# Editing a nanobody against a Streptomyces peptide carrier protein

The starting design was a 115-residue nanobody that sat across the helices of a Streptomyces peptide carrier protein and an adjoining loop, using all three of its binding loops (CDRs).

Target sequence: MSVPASVPASVPSAGPAAAQHTEHSVESLSGWLADRIALYLKRSPAEIVPSVPLAEYGLDSVAALSLCGDIEEDFDLVLEPTVAWDYPTVDALAGHLVEELRALARDAR

Starting nanobody: QLQLVESGGGLVQAGGSMRLSCAASRNLGRLRMGWHRQAPGKQRELVAKIIFLITNYADSVKGRFTISRDNTKNTVYLQMNSLKVEDTAVYYCAAEFRRLGETYWGQGTQVTVSS

A model of the two together, with the target as the first chain:
């Protein structure tokens, strides 16, 4: 019984630890983002709702660029300068960043 | 300067398990760390990589090896289960700084899997 095995199975087995790390990565990164954004807005992190667009909190372009620089430094990433506008909620930005990190993890170098 | 020191290698029977450790001289936080190996007569190859909490593995070791990190101890681990003779190699820890274009390597630890 051959499925068209043209889809290469990655081995069936990223193991449970890898899946947990992915979920914890999004959660941890969302928390970190909320803390940094709250710092720039001079608000409590509890006031940052992950699904609300950052523009609704009044995040200006200087703060958005500073946030991008903080991300690049802390996670050793290179980001497009538009990333906070392209992914304008904590949830969207965290999801994008995790995908960037997953791509770097897959790089065989 | 960053120093990486591997430990935990040695002789193990096929089917057995072993855990390698890589101690770093400073906290690497969320940075890219990895294990590579070099078998006799072969080029060094990536085995496992961890960035932040995200992991990836060479196909030849998926399901058998697990990379993990403990930042409170500045240490990255490689748990190797179901070892095969072809896993015999010197294993190297690496830290990659993408923005700087630099990679730091440990001295290596020998793993020998006997049948």
């Amino acid at each position: 019984m051959s499925v068209p095995a043209s889809v290469p199975a990655s081995v069936p087995s990223a193991g449970p630890a890898a899946a947990q790390h992915t979920e914890h990565s999004v959660e941890s990164l969302s928390g970190w983002l909320a803390d940094r954004i709250a710092l720039y807005l001079k608000r409590s992190p509890a006031e940052i709702v992950p699904s609300v667009p950052l523009a609704e909190y009044g995040l200006d372009s200087v703060a958005a660029l500073s946030l991008c620089g903080d991300i690049e430094e802390d996670f050793d990433l290179v980001l497009e300068p538009t990333v906070a506008w392209d992914y304008p909620t904590v949830d969207a930005l965290a999801g994008h960043l995790v995908e960037e990190l997953r791509a770097l993890a897959r790089d065989a170098r | 300067q960053l120093q990486l020191v591997e430990s935990g290698g040695g002789l193990v029977q096929a089917g057995g398990s072993m855990r390698l450790s890589c101690a770093a001289s400073r906290n690497l936080g969320r940075l890219r760390m990895g294990w590579h190996r070099q078998a006799p007569g072969k080029q060094r190859e990536l085995v496992a990589k961890i960035i932040f909490l995200i992991t990836n593995y060479a196909d030849s070791v998926k399901g058998r090896f697990t990379i993990s990190r403990d930042n409170t101890k500045n240490t990255v681990y490689l748990q190797m289960n179901s070892l095969k003779v072809e896993d015999t190699a010197v294993y190297y820890c690496a830290a990659e700084f993408r923005r700087l274009g630099e990679t730091y390597w440990g001295q290596g630890t020998q793993v020998t899997v006997s049948s």

All structures here were predicted, and every verdict on binding was computed from them rather than measured. Residues are numbered sequentially along each chain, not by an antibody scheme.

In CDR2, the binder's Ile51, Phe52 and Ile54 covered a hydrophobic patch that included target Leu29, Phe75, Val98, Leu101 and Leu104. Arg30 in CDR1, along with Arg98 and Arg99 in CDR3, met the target's largely acidic stretch from Glu72 to Asp76. Each step edited the parent sequence, meaning the best design up to that point.

## The hydrophobic patch and its borders

Step 1 made the edit F52N in CDR2, where the phenylalanine lay against target Ser25, Ser28, Leu29, Phe75 and Leu101. Predicted binding was far weaker, and the variant could not be placed reliably on the target. A small polar amide was probably no substitute for a ring that filled a greasy space between helices.

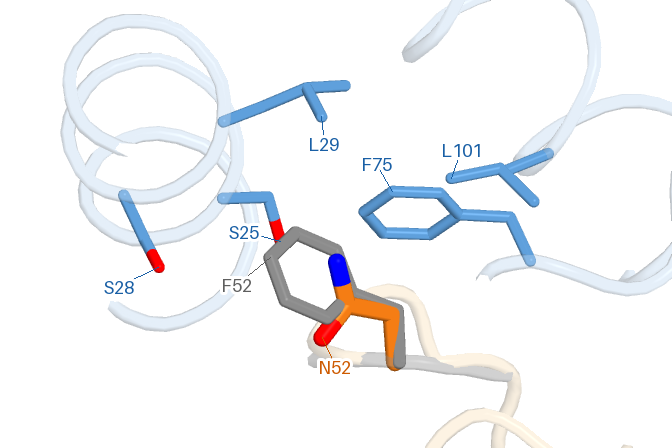
F52N is overlaid on the parent's pose near target Leu29, Phe75 and Leu101, with the old side chain gray, the new one orange and target residues blue. Only one of the repeated predictions is pictured each time, with dashes for its possible hydrogen bonds; some don't hold up in repeat predictions, and the text doesn't count them.

Step 2 tried R98Y in CDR3. The arginine rested on target Leu104 and hydrogen-bonded through its backbone to target Asp76. The modelled interface deteriorated sharply, leaving no dependable pose. A rigid ring may have fitted poorly where a flexible chain had lain.

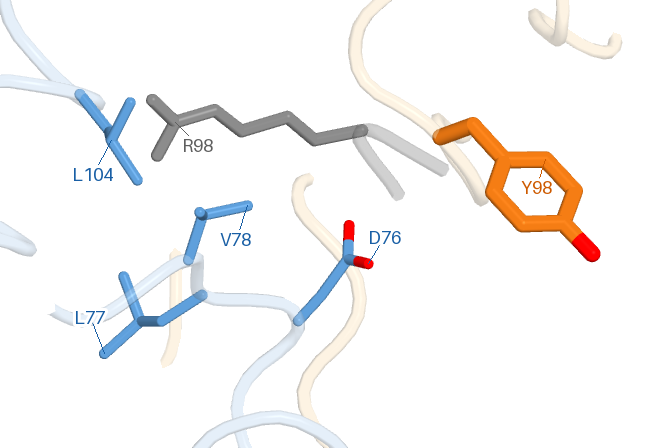
R98Y is laid onto the parent's pose beside target Asp76, Leu77, Val78 and Leu104.

In step 3, L31F replaced a CDR1 leucine that touched target Asp76. The result was a large predicted loss. With no trustworthy pose to inspect, crowding by the larger ring was only a possible explanation.

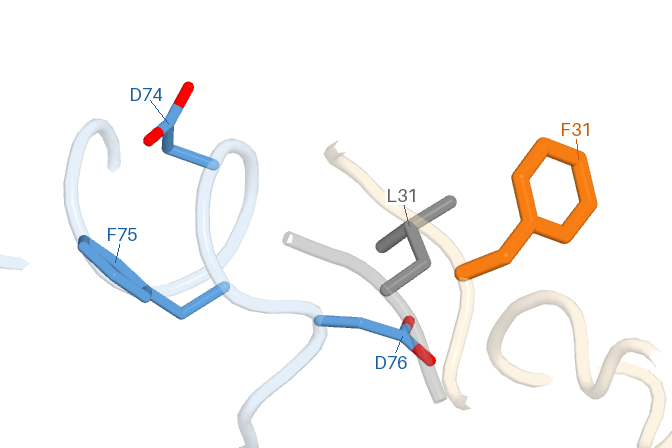
L31F is superimposed on the parent's pose near target Asp74, Phe75 and Asp76.

Step 4, L53R, changed a CDR2 leucine that grazed target His24 and Ser25. The edit was expected to hurt badly, and no clear binding arrangement emerged. A long, charged side chain may have been hard to accommodate beside the hydrophobic patch. The starting design remained the parent sequence.

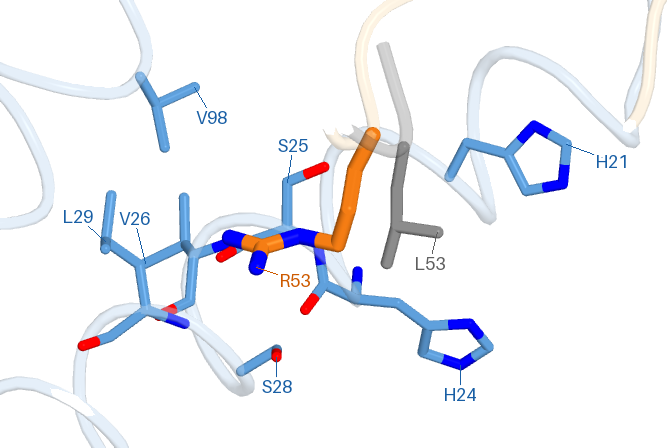
L53R is overlaid on the parent's pose among target residues including His24, Ser25, Ser28 and Val98.

Step 5 introduced R30N in CDR1, where the arginine formed a salt bridge with target Asp74 and leaned on target Phe75. The modelled interface improved, and this variant became the parent sequence. Asn30 kept the Phe75 contact and hydrogen-bonded to Asp74, both through its side chain and backbone to backbone. Binder Arg32 and Lys49 gained hydrogen bonds to the target backbone and binder Arg99 reached target Val78, although binder Leu31 and Leu46 lost packing. The shorter side chain probably let the backbones meet, which can outweigh an exposed salt bridge.

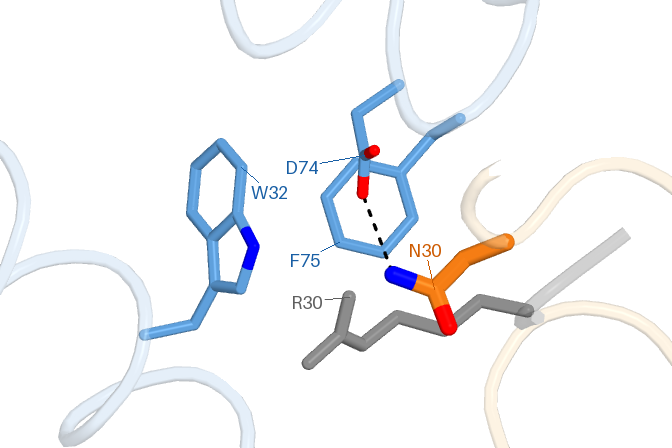
R30N is shown with target Trp32, Asp74 and Phe75.

Step 6 combined I54V+E96A. Ile54 in CDR2 contacted target Val98, Leu101 and Arg102, while Glu96 in CDR3 only brushed target Asp76. Predicted binding was weaker, so neither edit was kept. Valine no longer reached Val98, alanine stayed marginal, and binder Asn30 lost its backbone bond to target Asp74. Trimming the isoleucine may have loosened the packing, but the two edits could not be judged separately.

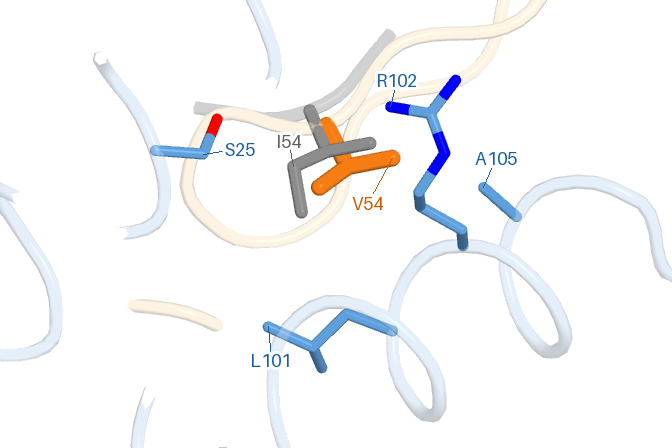
I54V is shown near target Ser25, Leu101, Arg102 and Ala105, with the old binder laid onto the new pose.

Step 7, F52Y, added a hydroxyl to the ring nestled among target Ser25, Ser28, Leu29, Phe75 and Leu101. This brought a predicted loss. Tyrosine kept most of the packing and hydrogen-bonded to the backbone of Ser28 and Leu29, but lost Ser25. The new bonds probably did not repay the cost of stripping water from a hydroxyl. As with asparagine, added polarity seemed to suit this site poorly.

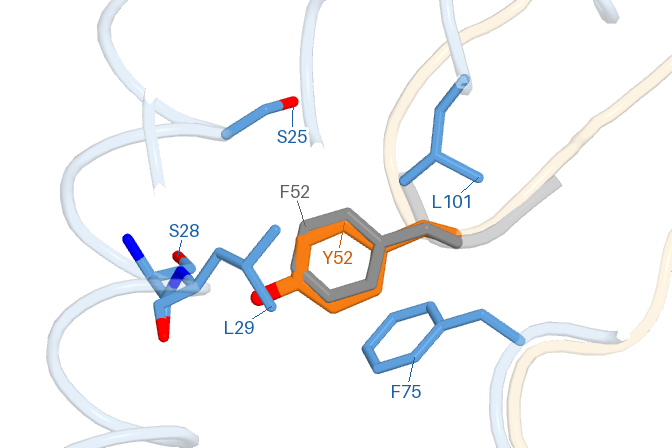
F52Y appears among target Ser25, Ser28, Leu29, Phe75 and Leu101.

## CDR1 and CDR3 along the acidic stretch

Step 8 tested R98F, replacing the arginine that hydrogen-bonded to target Asp76 and lay on target Leu104. Predicted binding was much weaker. Phenylalanine retained the Leu104 contact and the bond made by its own backbone, but lost the bond to Asp76's backbone, and binder Asn30 lost a hydrogen bond to target Asp74. Together with the tyrosine result, this suggested that an aromatic ring was an awkward shape here.

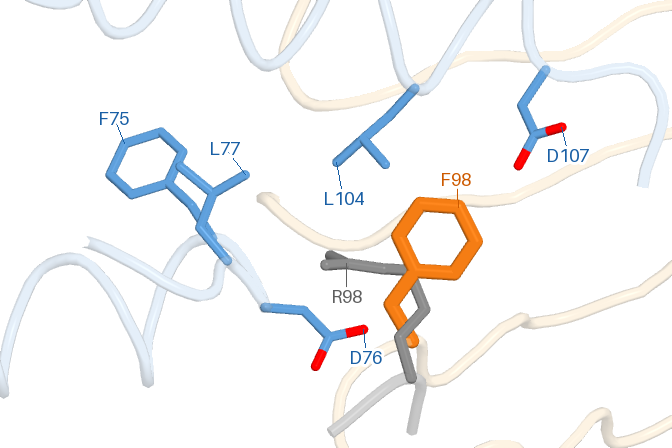
R98F is shown with target Phe75, Asp76, Leu77, Leu104 and Asp107.

Step 9 paired N30Y+R32P in CDR1. Asn30 had hydrogen-bonded to target Asp74 and touched target Phe75, while Arg32 had bonded to the backbone of target Leu104. The modelled interface deteriorated. Tyrosine preserved the backbone pairing and the Phe75 contact but not the side-chain bond, and proline lay against target Asp76 with no link to Leu104. Either missing bond could have contributed.

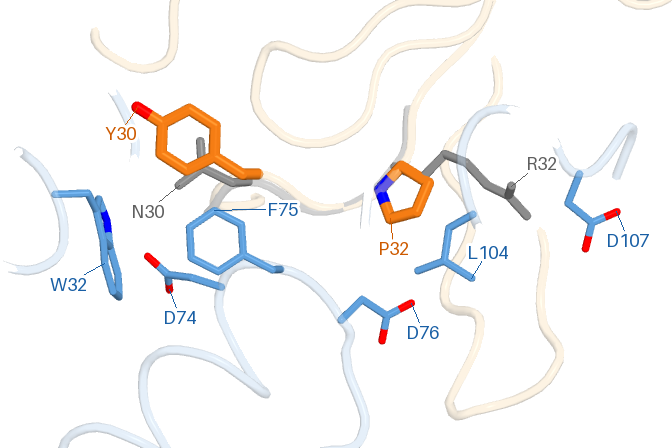
N30Y+R32P is shown near target Trp32, Asp74, Phe75, Asp76 and Leu104.

In step 10, L28K replaced a CDR1 leucine at the fringe of target Asp74. The edit was expected to hurt. Lysine found no lasting partner despite the acidic surface nearby, and binder Asn30, Arg32 and Lys49 each lost a hydrogen bond to the target backbone. The edit may have shifted how the loop sat without offering a salt bridge in return.

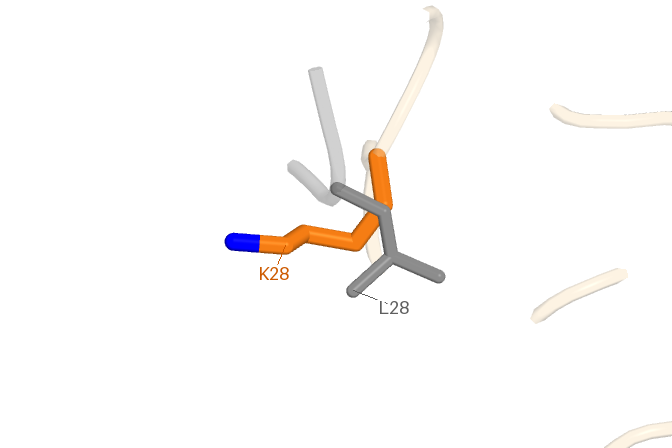
L28K is shown with no target residue near enough to be drawn.

Step 11 made R32P alone, removing the arginine that bonded to the backbone of target Leu104. Predicted binding was weaker. Proline only skimmed target Phe75 and Asp76, and binder Arg99 lost contact with target Val78. Proline cannot donate a hydrogen bond and restricts the backbone, either of which might explain the loss. This edit could therefore have accounted for step 9, leaving the effect of N30Y unresolved.

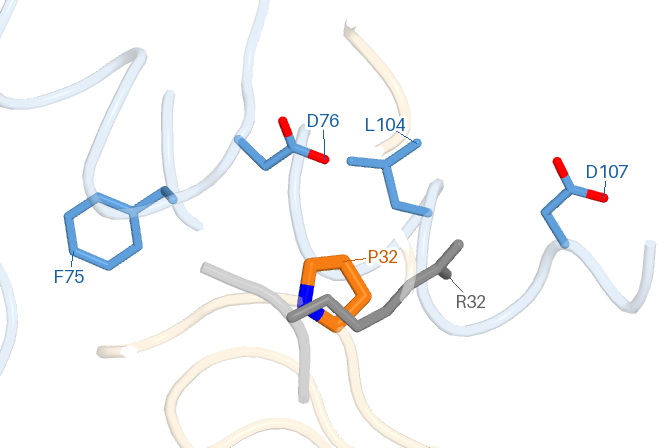
R32P appears beside target Phe75, Asp76, Leu104 and Asp107.

Step 12, G29Y, put a large side chain on a CDR1 glycine that scarcely met target Asp74. A large predicted loss followed, with no reliable placement of the nanobody. Glycine permits backbone angles that other residues resist, so the loop may have needed its flexibility or its small size.

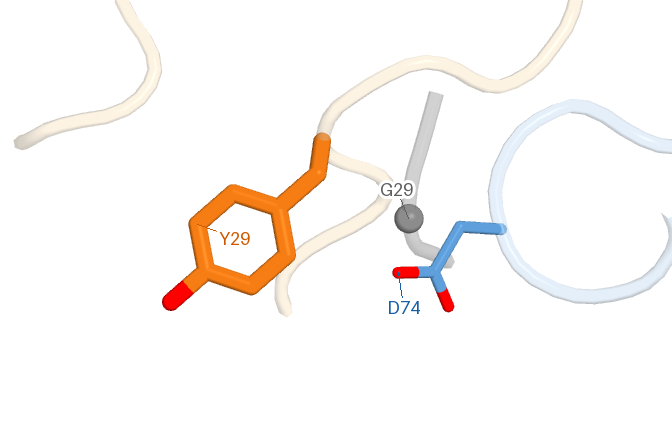
G29Y is shown next to target Asp74.

Step 13 tried L31M. In the parent sequence, which still carried only R30N, this leucine made glancing contact with target Asp74, Phe75 and Asp76. Predicted binding was stronger, and the edit was carried forward. Met31 formed a backbone-to-backbone hydrogen bond with Asp74, although binder Lys49 lost its bond to target Ala105. Because the new bond came from the backbone, the side chain probably helped indirectly: flexible, unbranched methionine may have let the loop settle more closely than leucine or phenylalanine did.

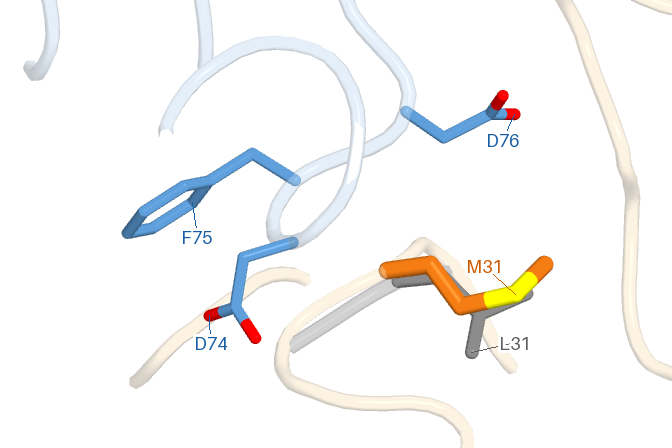
L31M is shown with target Asp74, Phe75 and Asp76.

Step 14 made F97L in CDR3, where the phenylalanine had little contact with the target beyond a brush with Asp76. The modelled interface deteriorated greatly. Leucine was just as peripheral, but binder Arg99 lost its packing against target Leu77 and Val78, and binder Arg32 lost its bond to target Leu104. The ring may have braced the binding loops from within the nanobody.

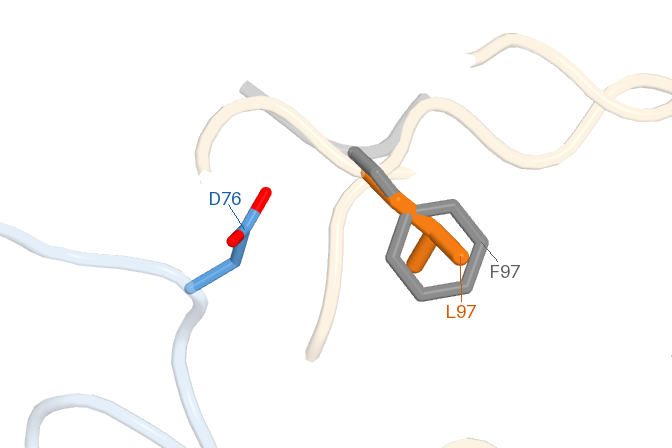
F97L appears beside target Asp76.

Step 15 introduced R98L at the arginine lying between target Asp76 and Leu104. The result was a predicted gain, and the edit joined R30N and L31M in the parent sequence. Leu98 kept both the backbone bond to Asp76 and the packing against Leu104, while binder Arg99 lost its own backbone bond to Asp76. These contacts did not explain the gain, though leucine may have fitted the space more easily than arginine or an aromatic ring.

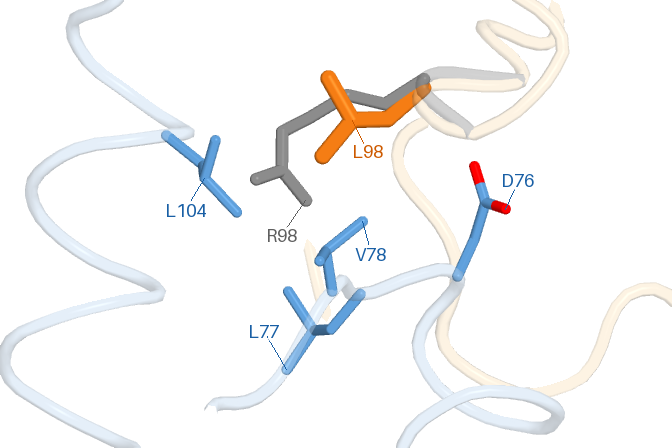
R98L is shown with target Asp76, Leu77, Val78 and Leu104.

Step 16 combined N30Y+L98T. Binder Asn30 had engaged target Asp74 and Phe75, and binder Leu98 had engaged target Asp76 and Leu104. Predicted binding was far weaker, and no convincing pose was found. Losing asparagine's hydrogen bond or introducing threonine's branch close to the backbone might have disturbed the fit, but neither edit could be singled out.

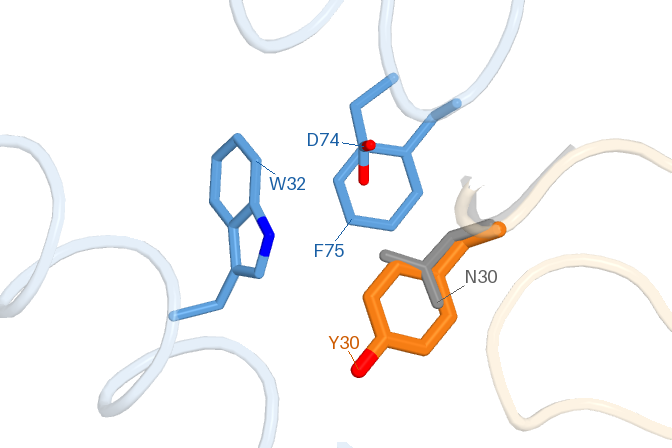
N30Y is overlaid on the parent's pose near target Trp32, Asp74 and Phe75.

## The rim of the hydrophobic patch

Step 17 paired L53I+L98N. Leu53 in CDR2 lightly touched target Ser28, while Leu98 in CDR3 contacted target Asp76 and Leu104. The modelled interface improved, and both edits entered the parent sequence. Ile53 settled against target His24 and Ser25. Asn98 kept leucine's contacts and added a hydrogen bond to the backbone of Asp76. Binder Arg99 also regained its backbone bond to Asp76, and binder Arg32 packed against Leu104. Closer packing and added hydrogen bonding were both plausible causes, since neither edit was tested alone.

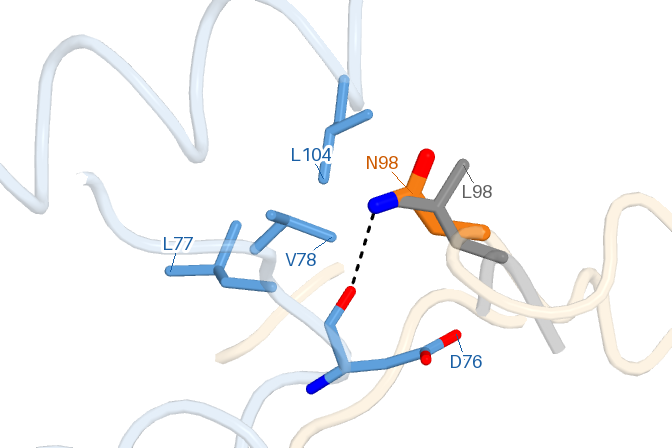
L98N is shown with target Asp76, Leu77, Val78 and Leu104.

Step 18, I53D, replaced the isoleucine resting on target His24 and Ser25. The edit was expected to hurt severely and was dropped. No dependable pose remained. Arginine had also fared poorly here, which suggested that the position favored a nonpolar side chain over a charge of either sign.

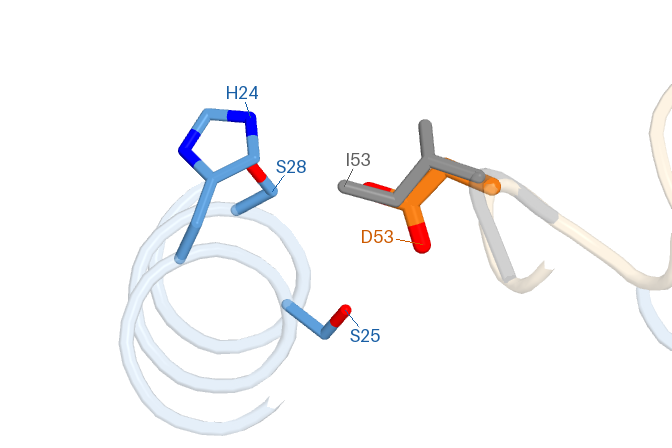
I53D is laid onto the parent's pose beside target His24, Ser25 and Ser28.

## The whole interface

The best design came from step 17 and differed from the start by R30N+L31M+L53I+R98N. Its predicted binding was far stronger than that of the starting nanobody, and its interface was modelled with confidence.

Final nanobody: QLQLVESGGGLVQAGGSMRLSCAASRNLGNMRMGWHRQAPGKQRELVAKIIFIITNYADSVKGRFTISRDNTKNTVYLQMNSLKVEDTAVYYCAAEFNRLGETYWGQGTQVTVSS

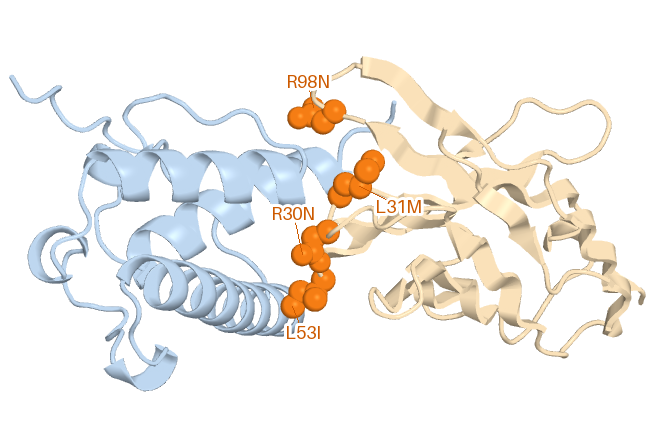
The final complex is shown with the target pale blue, the binder pale orange and the side chains changed from the start as orange spheres.

The predictions favored a nonpolar CDR2 over the target's helices, built from binder Ile51, Phe52, Ile53 and Ile54. Phenylalanine was preferred to both more polar alternatives at position 52. Nearby, binder Arg32, Lys49 and Asn56 hydrogen-bonded to the target backbone, and Arg32 also formed a salt bridge with target Asp107.

Along the acidic stretch, the predictions favored close hydrogen bonding over simply carrying more positive charge. Binder position 30 suited a short amide and position 31 a flexible methionine, both pairing with the backbone of target Asp74. Binder position 98 accepted leucine or asparagine between target Asp76 and Leu104, while binder Arg99 supplied salt bridges to target Glu73 and Asp76.

In the binder, the predictions argued against aromatic rings at 31 and 98, added polarity at 52, charge at 53 and proline at 32. They also favored keeping Leu28, Gly29 and Phe97, which hardly touched the target but may have held the contacting residues in place.